A nanobody against diacetyl reductase

We start with a nanobody of 126 residues set against diacetyl reductase [(S)-acetoin forming].

Target sequence: MSSHTQRKPVALAIGAGDGIGAAFARRFARSGYSVVVARRDAGKSEDLINTLAAEGHSLQAVSLDARDPEQISSLFDKVEQEVGKIEVVLFNAGSNSPFPFIETDPVIFRKIWELACFGGFLTMREAAARMVPRGKGTILVTGASASLRGKAGFGAFASAKHGLRALAQSLAREIGPKGVHVVHLVIDAGVDMPAIHERRRKKFGDDHVDEENILVKPDSVAEAFHTLVKQPKDAWTHELDLRPYGEDW

Starting nanobody: QVQLVESGGGLVQAGDSLRLSCAASGRTGVFGLTGWFRQALGKEREFVAVIDRSFSSTYYTDSVKGRFTISRDNAKNTVYLQMNSLKPEDTAVYYCARTLVFSFNPNTDEKDYKYWGQGTQVTVSS

Backbone model:
Amino acid sequence: MSSHTQRKPVALAIGAGDGIGAAFARRFARSGYSVVVARRDAGKSEDLINTLAAEGHSLQAVSLDARDPEQISSLFDKVEQEVGKIEVVLFNAGSNSPFPFIETDPVIFRKIWELACFGGFLTMREAAARMVPRGKGTILVTGASASLRGKAGFGAFASAKHGLRALAQSLAREIGPKGVHVVHLVIDAGVDMPAIHERRRKKFGDDHVDEENILVKPDSVAEAFHTLVKQPKDAWTHELDLRPYGEDW
Amino acid sequence: QVQLVESGGGLVQAGDSLRLSCAASGRTGVFGLTGWFRQALGKEREFVAVIDRSFSSTYYTDSVKGRFTISRDNAKNTVYLQMNSLKPEDTAVYYCARTLVFSFNPNTDEKDYKYWGQGTQVTVSS
Repeated sequence: MSSHTQRKPVALAIGAGDGIGAAFARRFARSGYSVVVARRDAGKSEDLINTLAAEGHSLQAVSLDARDPEQISSLFDKVEQEVGKIEVVLFNAGSNSPFPFIETDPVIFRKIWELACFGGFLTMREAAARMVPRGKGTILVTGASASLRGKAGFGAFASAKHGLRALAQSLAREIGPKGVHVVHLVIDAGVDMPAIHERRRKKFGDDHVDEENILVKPDSVAEAFHTLVKQPKDAWTHELDLRPYGEDW
Repeated sequence: QVQLVESGGGLVQAGDSLRLSCAASGRTGVFGLTGWFRQALGKEREFVAVIDRSFSSTYYTDSVKGRFTISRDNAKNTVYLQMNSLKPEDTAVYYCARTLVFSFNPNTDEKDYKYWGQGTQVTVSS
């Protein structure tokens, strides 16, 4: 193993599944970052790790419960000690499951909040603690339509996503002047994934073909994240709403 | 890819000590776990010990706690298993293994391990 005195900057994604998280990993690994992704089952990232390694790029994966303060703190320490300085953090955790309001189990409500909001707080806090002393870094927070609207059946998820949005706003005000860019990126659309096509086939029939103009591609979201990281300090975006061009408002 | 080579096995008397080494080469990454497994003749392969390369966290199967110590030397890319107070029941082929990914839970199931060494025989006579 060759000795290096200069490590690549790290891009770290929390809640990195096979869609947006994988696209983030590809985009940043190919852009001079060492990438670390954290998800419930890191074994699912093995093919991506091998693909990027064959290209000469670094991706490592961690199985993690994003709701666990000690796991989050330990992950940040491990990455800083063993991989490099964390310069980009993405928080992209949460599950969008409908629950009629009256029928929502309080335990389920709390778990949704813990993953989509509390996990975001933990992630942002650990990122800020390391970025602020350096006077640089970017914290990216994935929002959804539920960050902006409380649709019927989505009270628990929407409350968590609205809370996450508020956390991003509060943190941006505290650390923006200290050189750290905080971005809330609203994905205000369905994301083009196998699961959304399967769900729509069940709803509309096996012959259903989704129009390409109504879904957001994971790679397009990753491109937006990379663009945000490169913005000059005098023109930082705090909140961005991504929508496919063909979807009705 | 990762290649793992065990060494340090042999024939010893009950009560003796041995130290096994697992040298890794190739693309190892910083996040993998290294574990020791063993397989006695006619038995299923069983978990012995695991160490996290970065955090030095360790975990042991109950039958070896207090007698075996797993350790690492990251500069040599080597993991050790110090086996003290050996018993005839410890007789087995010992394998080192490594995961590709990290988990905060101990990885005691051999199915979690992607890379395996060839094994080294430990024989403890009474």

Numbering runs sequentially along each chain, without an antibody scheme. Every structure and binding effect here is predicted by computation, not measured.

The binder sits over a target strand, Q60 to S63, and two nearby helices. Its CDR3 pairs with that strand through the backbone of F102, rests L100 and V101 against the helix carrying A42, E46 and I49, and lays F104 on the helix carrying S74, L75 and K78. CDR1 covers the target's Q60, while CDR2 gathers around its K78. Each round alters the parent sequence, meaning the best design so far.

1. Variant F102D on the binder: predicted affinity increases relative to the parent sequence. Aspartate keeps the backbone hydrogen bonds to the target's A61 and S63 and still touches V62. Where the ring lay against K78, the carboxylate forms a salt bridge, which plausibly explains the gain in this setting. The swap is carried forward.

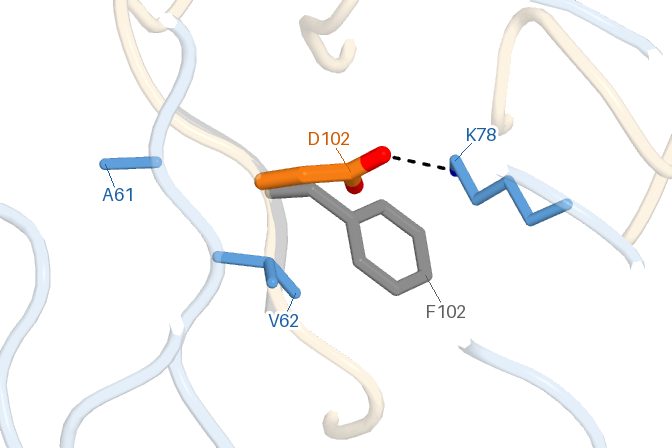
F102D beside the target's A61, V62 and K78, with the old side chain gray, the new one orange and target residues blue. In every panel, a dashed line is a polar contact in that particular model; the description keeps to bonds found in a majority of the models.

2. Variant R53A+S54Y is predicted to be strongly affinity-lowering. The binder's R53 has no consistent contact, while its S54 nestles against the target's K78 and E82. After the swaps, no reliable binding pose emerges. Tyrosine may be too bulky for the serine's place, but we cannot separate the two changes. The parent stays.

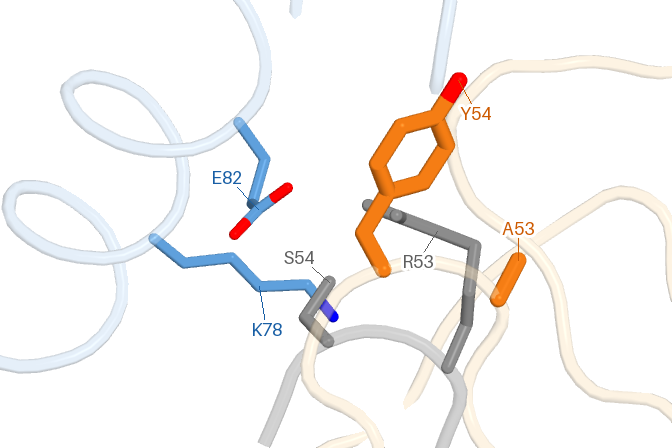
R53A+S54Y near the target's K78 and E82.

3. The L100F+S103N variant is expected to bind far less strongly. In the parent, L100 rests on the target's E46 and I49, and S103 only grazes V62 and S63. Both side chains grow, and the model can no longer place the binder with confidence. Either could be responsible, and neither is kept.

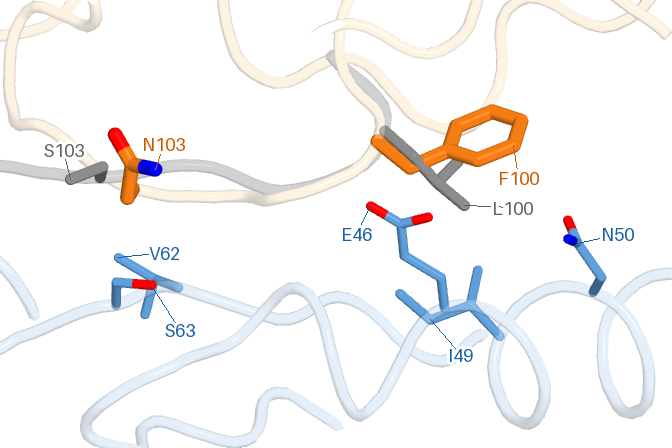
L100F+S103N laid onto the parent's pose, with the target's E46, I49, N50, V62 and S63.

4. With F55M+F104L on the binder, computed affinity falls sharply. Two aromatic rings go at once: F55, which leans on the target's K78, and F104, which spans V62, L64, Q71, S74 and L75. The pose becomes uncertain. The wider footprint makes F104 the likelier suspect, though this pair cannot prove it. We keep the parent.

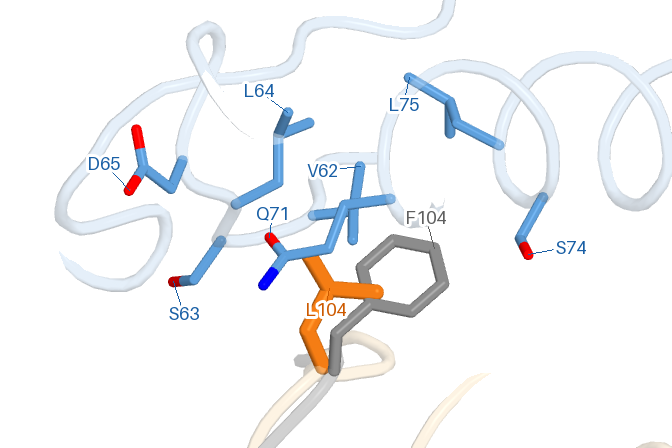
F104L laid onto the parent's pose, among target residues including V62, L64, Q71, S74 and L75.

5. Variant S54D comes out as strongly affinity-lowering in the prediction. The serine touches both the target's K78 and its E82, and aspartate leaves no dependable pose. A carboxylate might pair with the lysine, but repulsion from the glutamate, or simply a lack of room, may outweigh that. The swap is dropped.

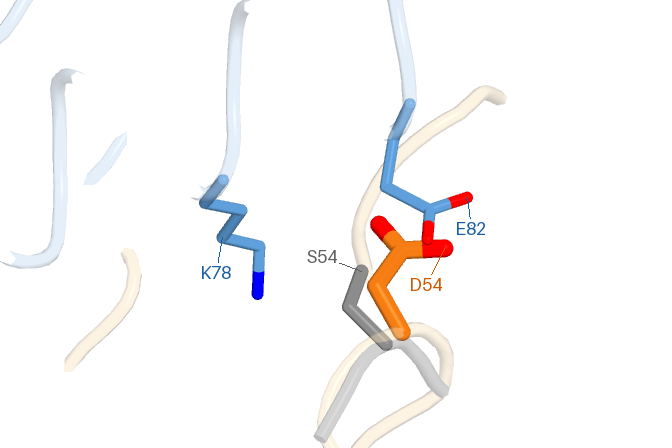
S54D laid onto the parent's pose, beside the target's K78 and E82.

6. The L100F variant is predicted to bind much less strongly. This swap alone is enough to unsettle the pose, so it could account for round 3 without any help from S103N. The spot against the target's E46 and I49 seems to suit an aliphatic side chain better than a broad, rigid ring. Leucine stays.

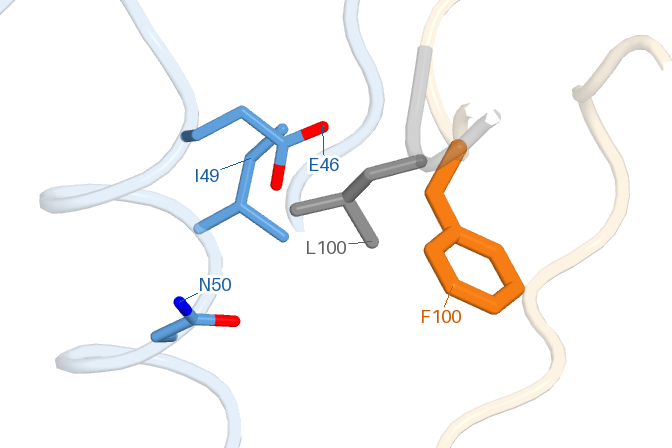
L100F beside the target's E46, I49 and N50.

7. For F104Q on the binder, modelled affinity drops far below the parent's. Phenylalanine covers a largely nonpolar patch that includes the target's V62, L64 and L75. Glutamine offers a flexible, polar amide, probably a poor cover for that surface, and no convincing pose remains. The parent is unchanged.

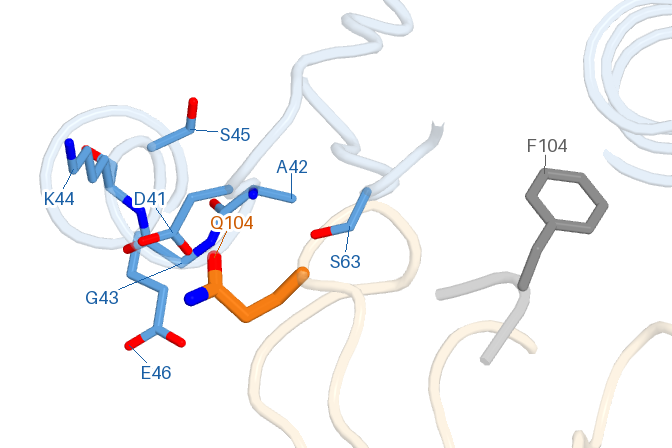
F104Q laid onto the parent's pose, with the target's D41 through E46 and S63.

8. Variant F104I is predicted to lower affinity steeply. Isoleucine is hydrophobic, yet it too leaves the binder without a trustworthy pose. Taken with glutamine and the leucine of round 4, this suggests that the patch between the target's V62 and S74 needs the reach and flat face of a ring. F104 stays.

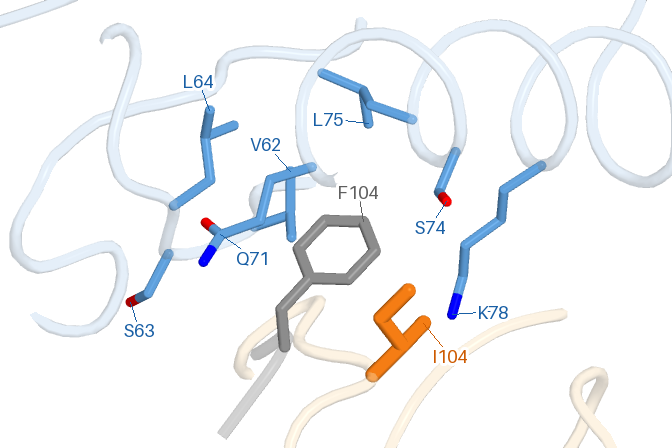
F104I laid onto the parent's pose, near target residues including V62, L64, Q71, S74 and L75.

9. The F31Y+F55V variant is expected to bind far more weakly. The parent's F31 lies among the target's V36, Q60, K78 and V83, and its F55 touches K78. The variant has no well-defined pose. A hydroxyl may be hard to bury at position 31, or valine may be too short at 55. Both are set aside.

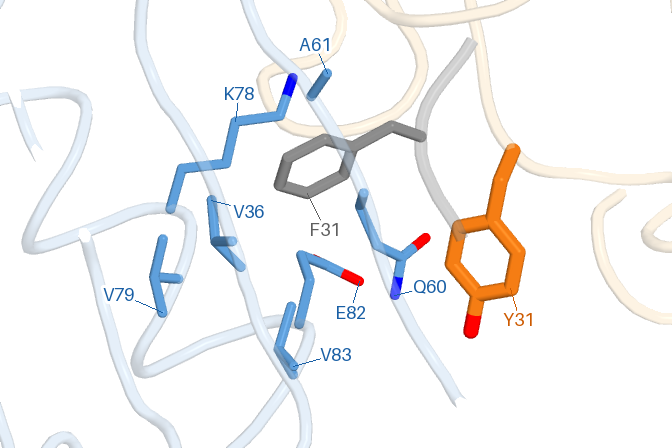
F31Y laid onto the parent's pose, among target residues including V36, Q60, K78 and V83.

10. With R53S+L100I on the binder, predicted affinity roughly matches the parent's. Isoleucine keeps leucine's contacts with the target's E46 and I49, and the new serine gains a backbone-mediated hydrogen bond to K78. Elsewhere, the binder's F31 trades the target's V83 for L75, and its D102 loses the salt bridge to K78. Gains and losses may cancel, and the parent stays.

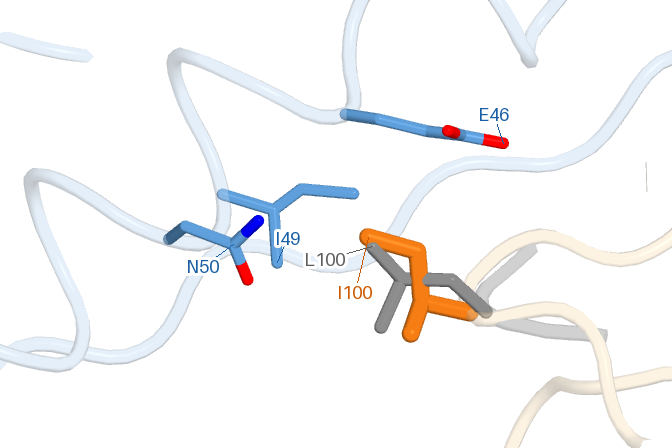
L100I beside the target's E46, I49 and N50.

11. Variant V101Y is predicted to be strongly affinity-enhancing. Valine touches the target's A42 and A61, and tyrosine keeps both while reaching G43 and E46. Alanine and glycine leave room on a helix surface, and the ring appears to fill it. The rest of the binder adjusts: S54 gains a backbone hydrogen bond to the target's K78, F55 picks up V62 and L75, F31 lets go of V36 and K78, and D102 leaves V62. This becomes the parent sequence.

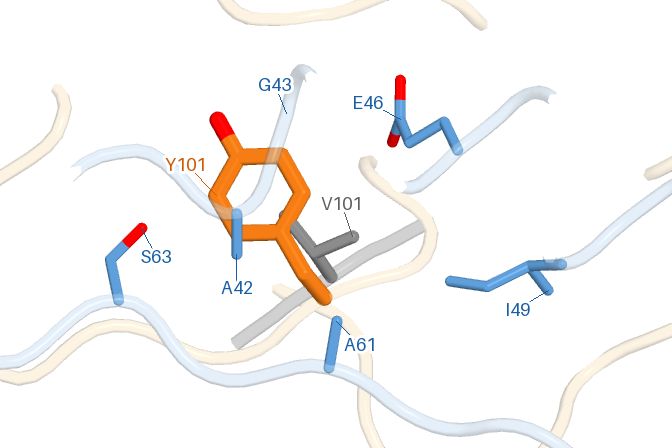
V101Y among the target's A42, G43, E46, I49, A61 and S63.

12. The Y101I variant is expected to bind much less strongly. Isoleucine probably cannot reproduce the ring's coverage of the target's A42, G43, E46 and A61. The model also loses confidence in the pose altogether, which the contacts do not explain, since the similar valine held one earlier. Tyrosine is retained.

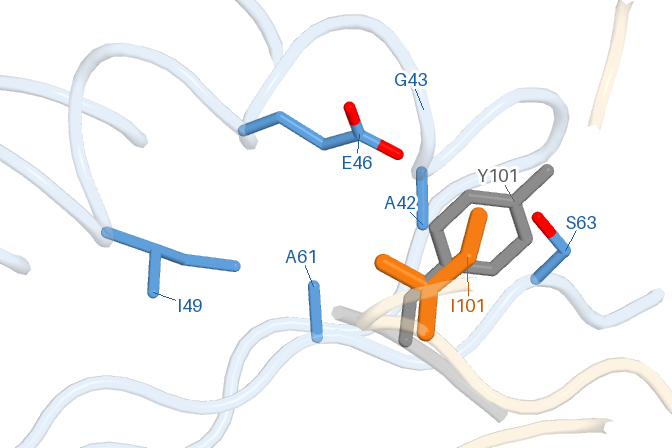
Y101I among the target's A42, G43, E46, I49, A61 and S63.

13. For S54N+L100F on the binder, computed affinity decreases sharply. In this parent, S54 has its backbone hydrogen bond to the target's K78, and L100 has one to E46 alongside its packing on E46 and I49. The variant finds no secure pose. Since L100F was already damaging alone, we learn little about asparagine, and we keep neither swap.

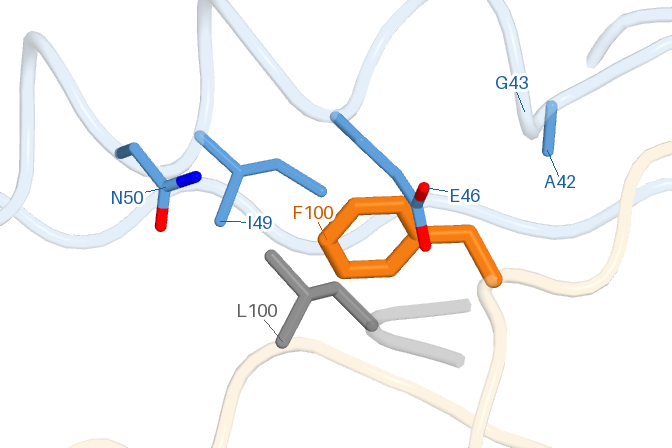
L100F laid onto the parent's pose, with the target's A42, G43, E46, I49 and N50.

14. Variant V30I+D102F is predicted to enhance affinity. Isoleucine keeps the backbone hydrogen bond and packing at the target's Q60, and shifts from E82 to the nonpolar V83. By now the binder's D102 shows only its backbone bonds to A61 and S63, so restoring phenylalanine sacrifices no salt bridge and regains V62. That may reconcile this result with round 1, although neither swap can take sole credit. Meanwhile, the binder's S54 gains the target's E82, and F55 loses V62 and L75. Both swaps go forward.

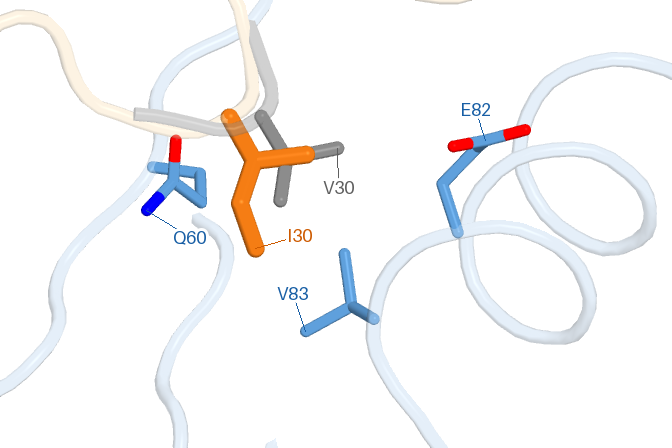
V30I beside the target's Q60, E82 and V83.

15. The F55W+K114R variant is expected to bind more strongly. Tryptophan keeps the contact with the target's K78, extends to L75 and hydrogen-bonds to S74, something a phenyl ring cannot do. Lysine forms a salt bridge with the target's D47 alone, whereas arginine's broader charged group engages both E46 and D47. Either or both may help, and both join the parent sequence.

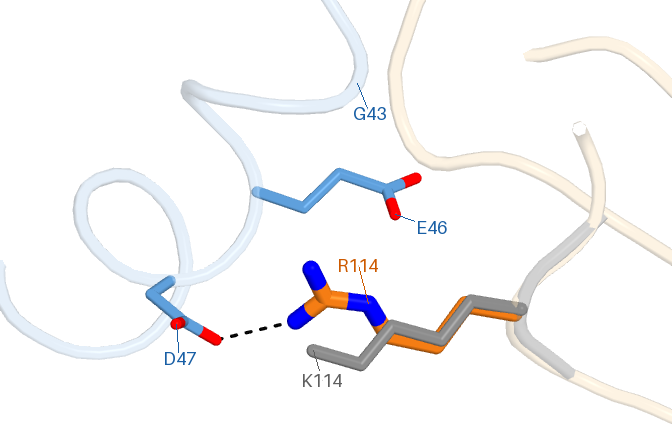
K114R beside the target's G43, E46 and D47.

16. With F31L on the binder, predicted affinity falls far below the parent's. Leucine keeps the backbone hydrogen bond to the target's Q60 and touches Q60 and K78, but it gives up V62, V79 and V83. The binder's W55 also loses S74 and L75. Its D52, S54 and F102 find new contacts with K78, apparently too little to offset an underfilled hydrophobic pocket. F31 stays.

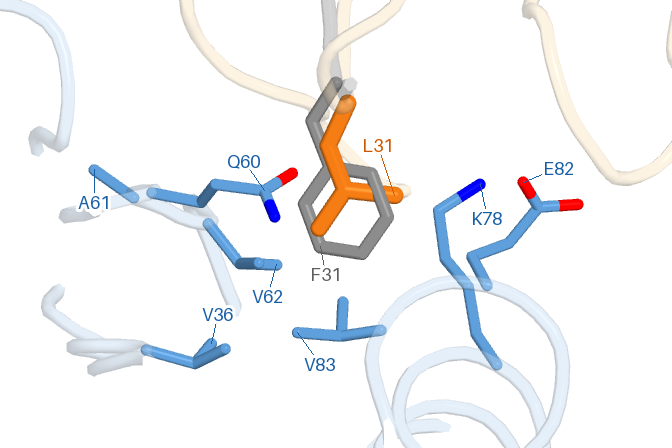
F31L among target residues including Q60, V62, K78 and V83.

The best design overall is the one from round 15. It carries V30I+F55W+V101Y+K114R, with position 102 back at phenylalanine. It has a confidently modelled interface and is predicted to bind far more strongly than the start.

Final nanobody: QVQLVESGGGLVQAGDSLRLSCAASGRTGIFGLTGWFRQALGKEREFVAVIDRSWSSTYYTDSVKGRFTISRDNAKNTVYLQMNSLKPEDTAVYYCARTLYFSFNPNTDEKDYRYWGQGTQVTVSS

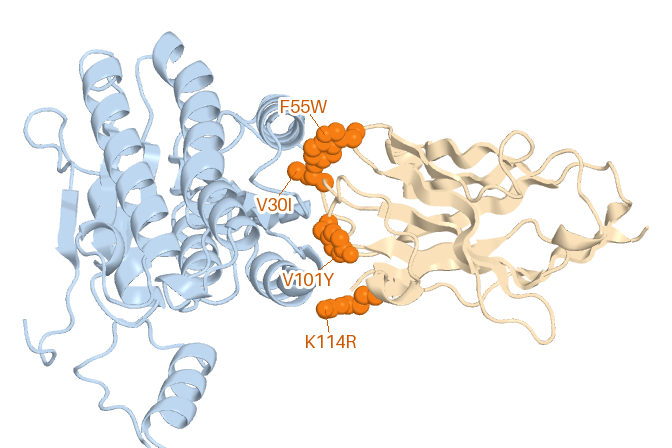
The whole final complex, with the target pale blue, the binder pale orange and side chains that differ from the start as orange spheres.

So what does this target want? The predictions favor a binder that anchors its backbone to the exposed strand, with positions 30 and 31 at the target's Q60 and positions 102 and 104 at A61 and S63. Around that anchor, they favor aromatic rings: F31 in the pocket of the target's V62, V79 and V83, Y101 over A42 and G43, and F104 across V62, L64, Q71 and S74. The side chain at 102 is more negotiable, with aspartate favored when it reaches the target's K78.

The models also favor a small serine at binder position 54 and leucine, or perhaps isoleucine, at 100. As parts of paired swaps, they support isoleucine at 30, tryptophan at 55 and arginine at 114, facing the target's acidic E46 and D47. They argue against replacing the rings at 31, 101 and 104 with smaller aliphatic side chains, and against glutamine at 104, phenylalanine at 100 or aspartate at 54.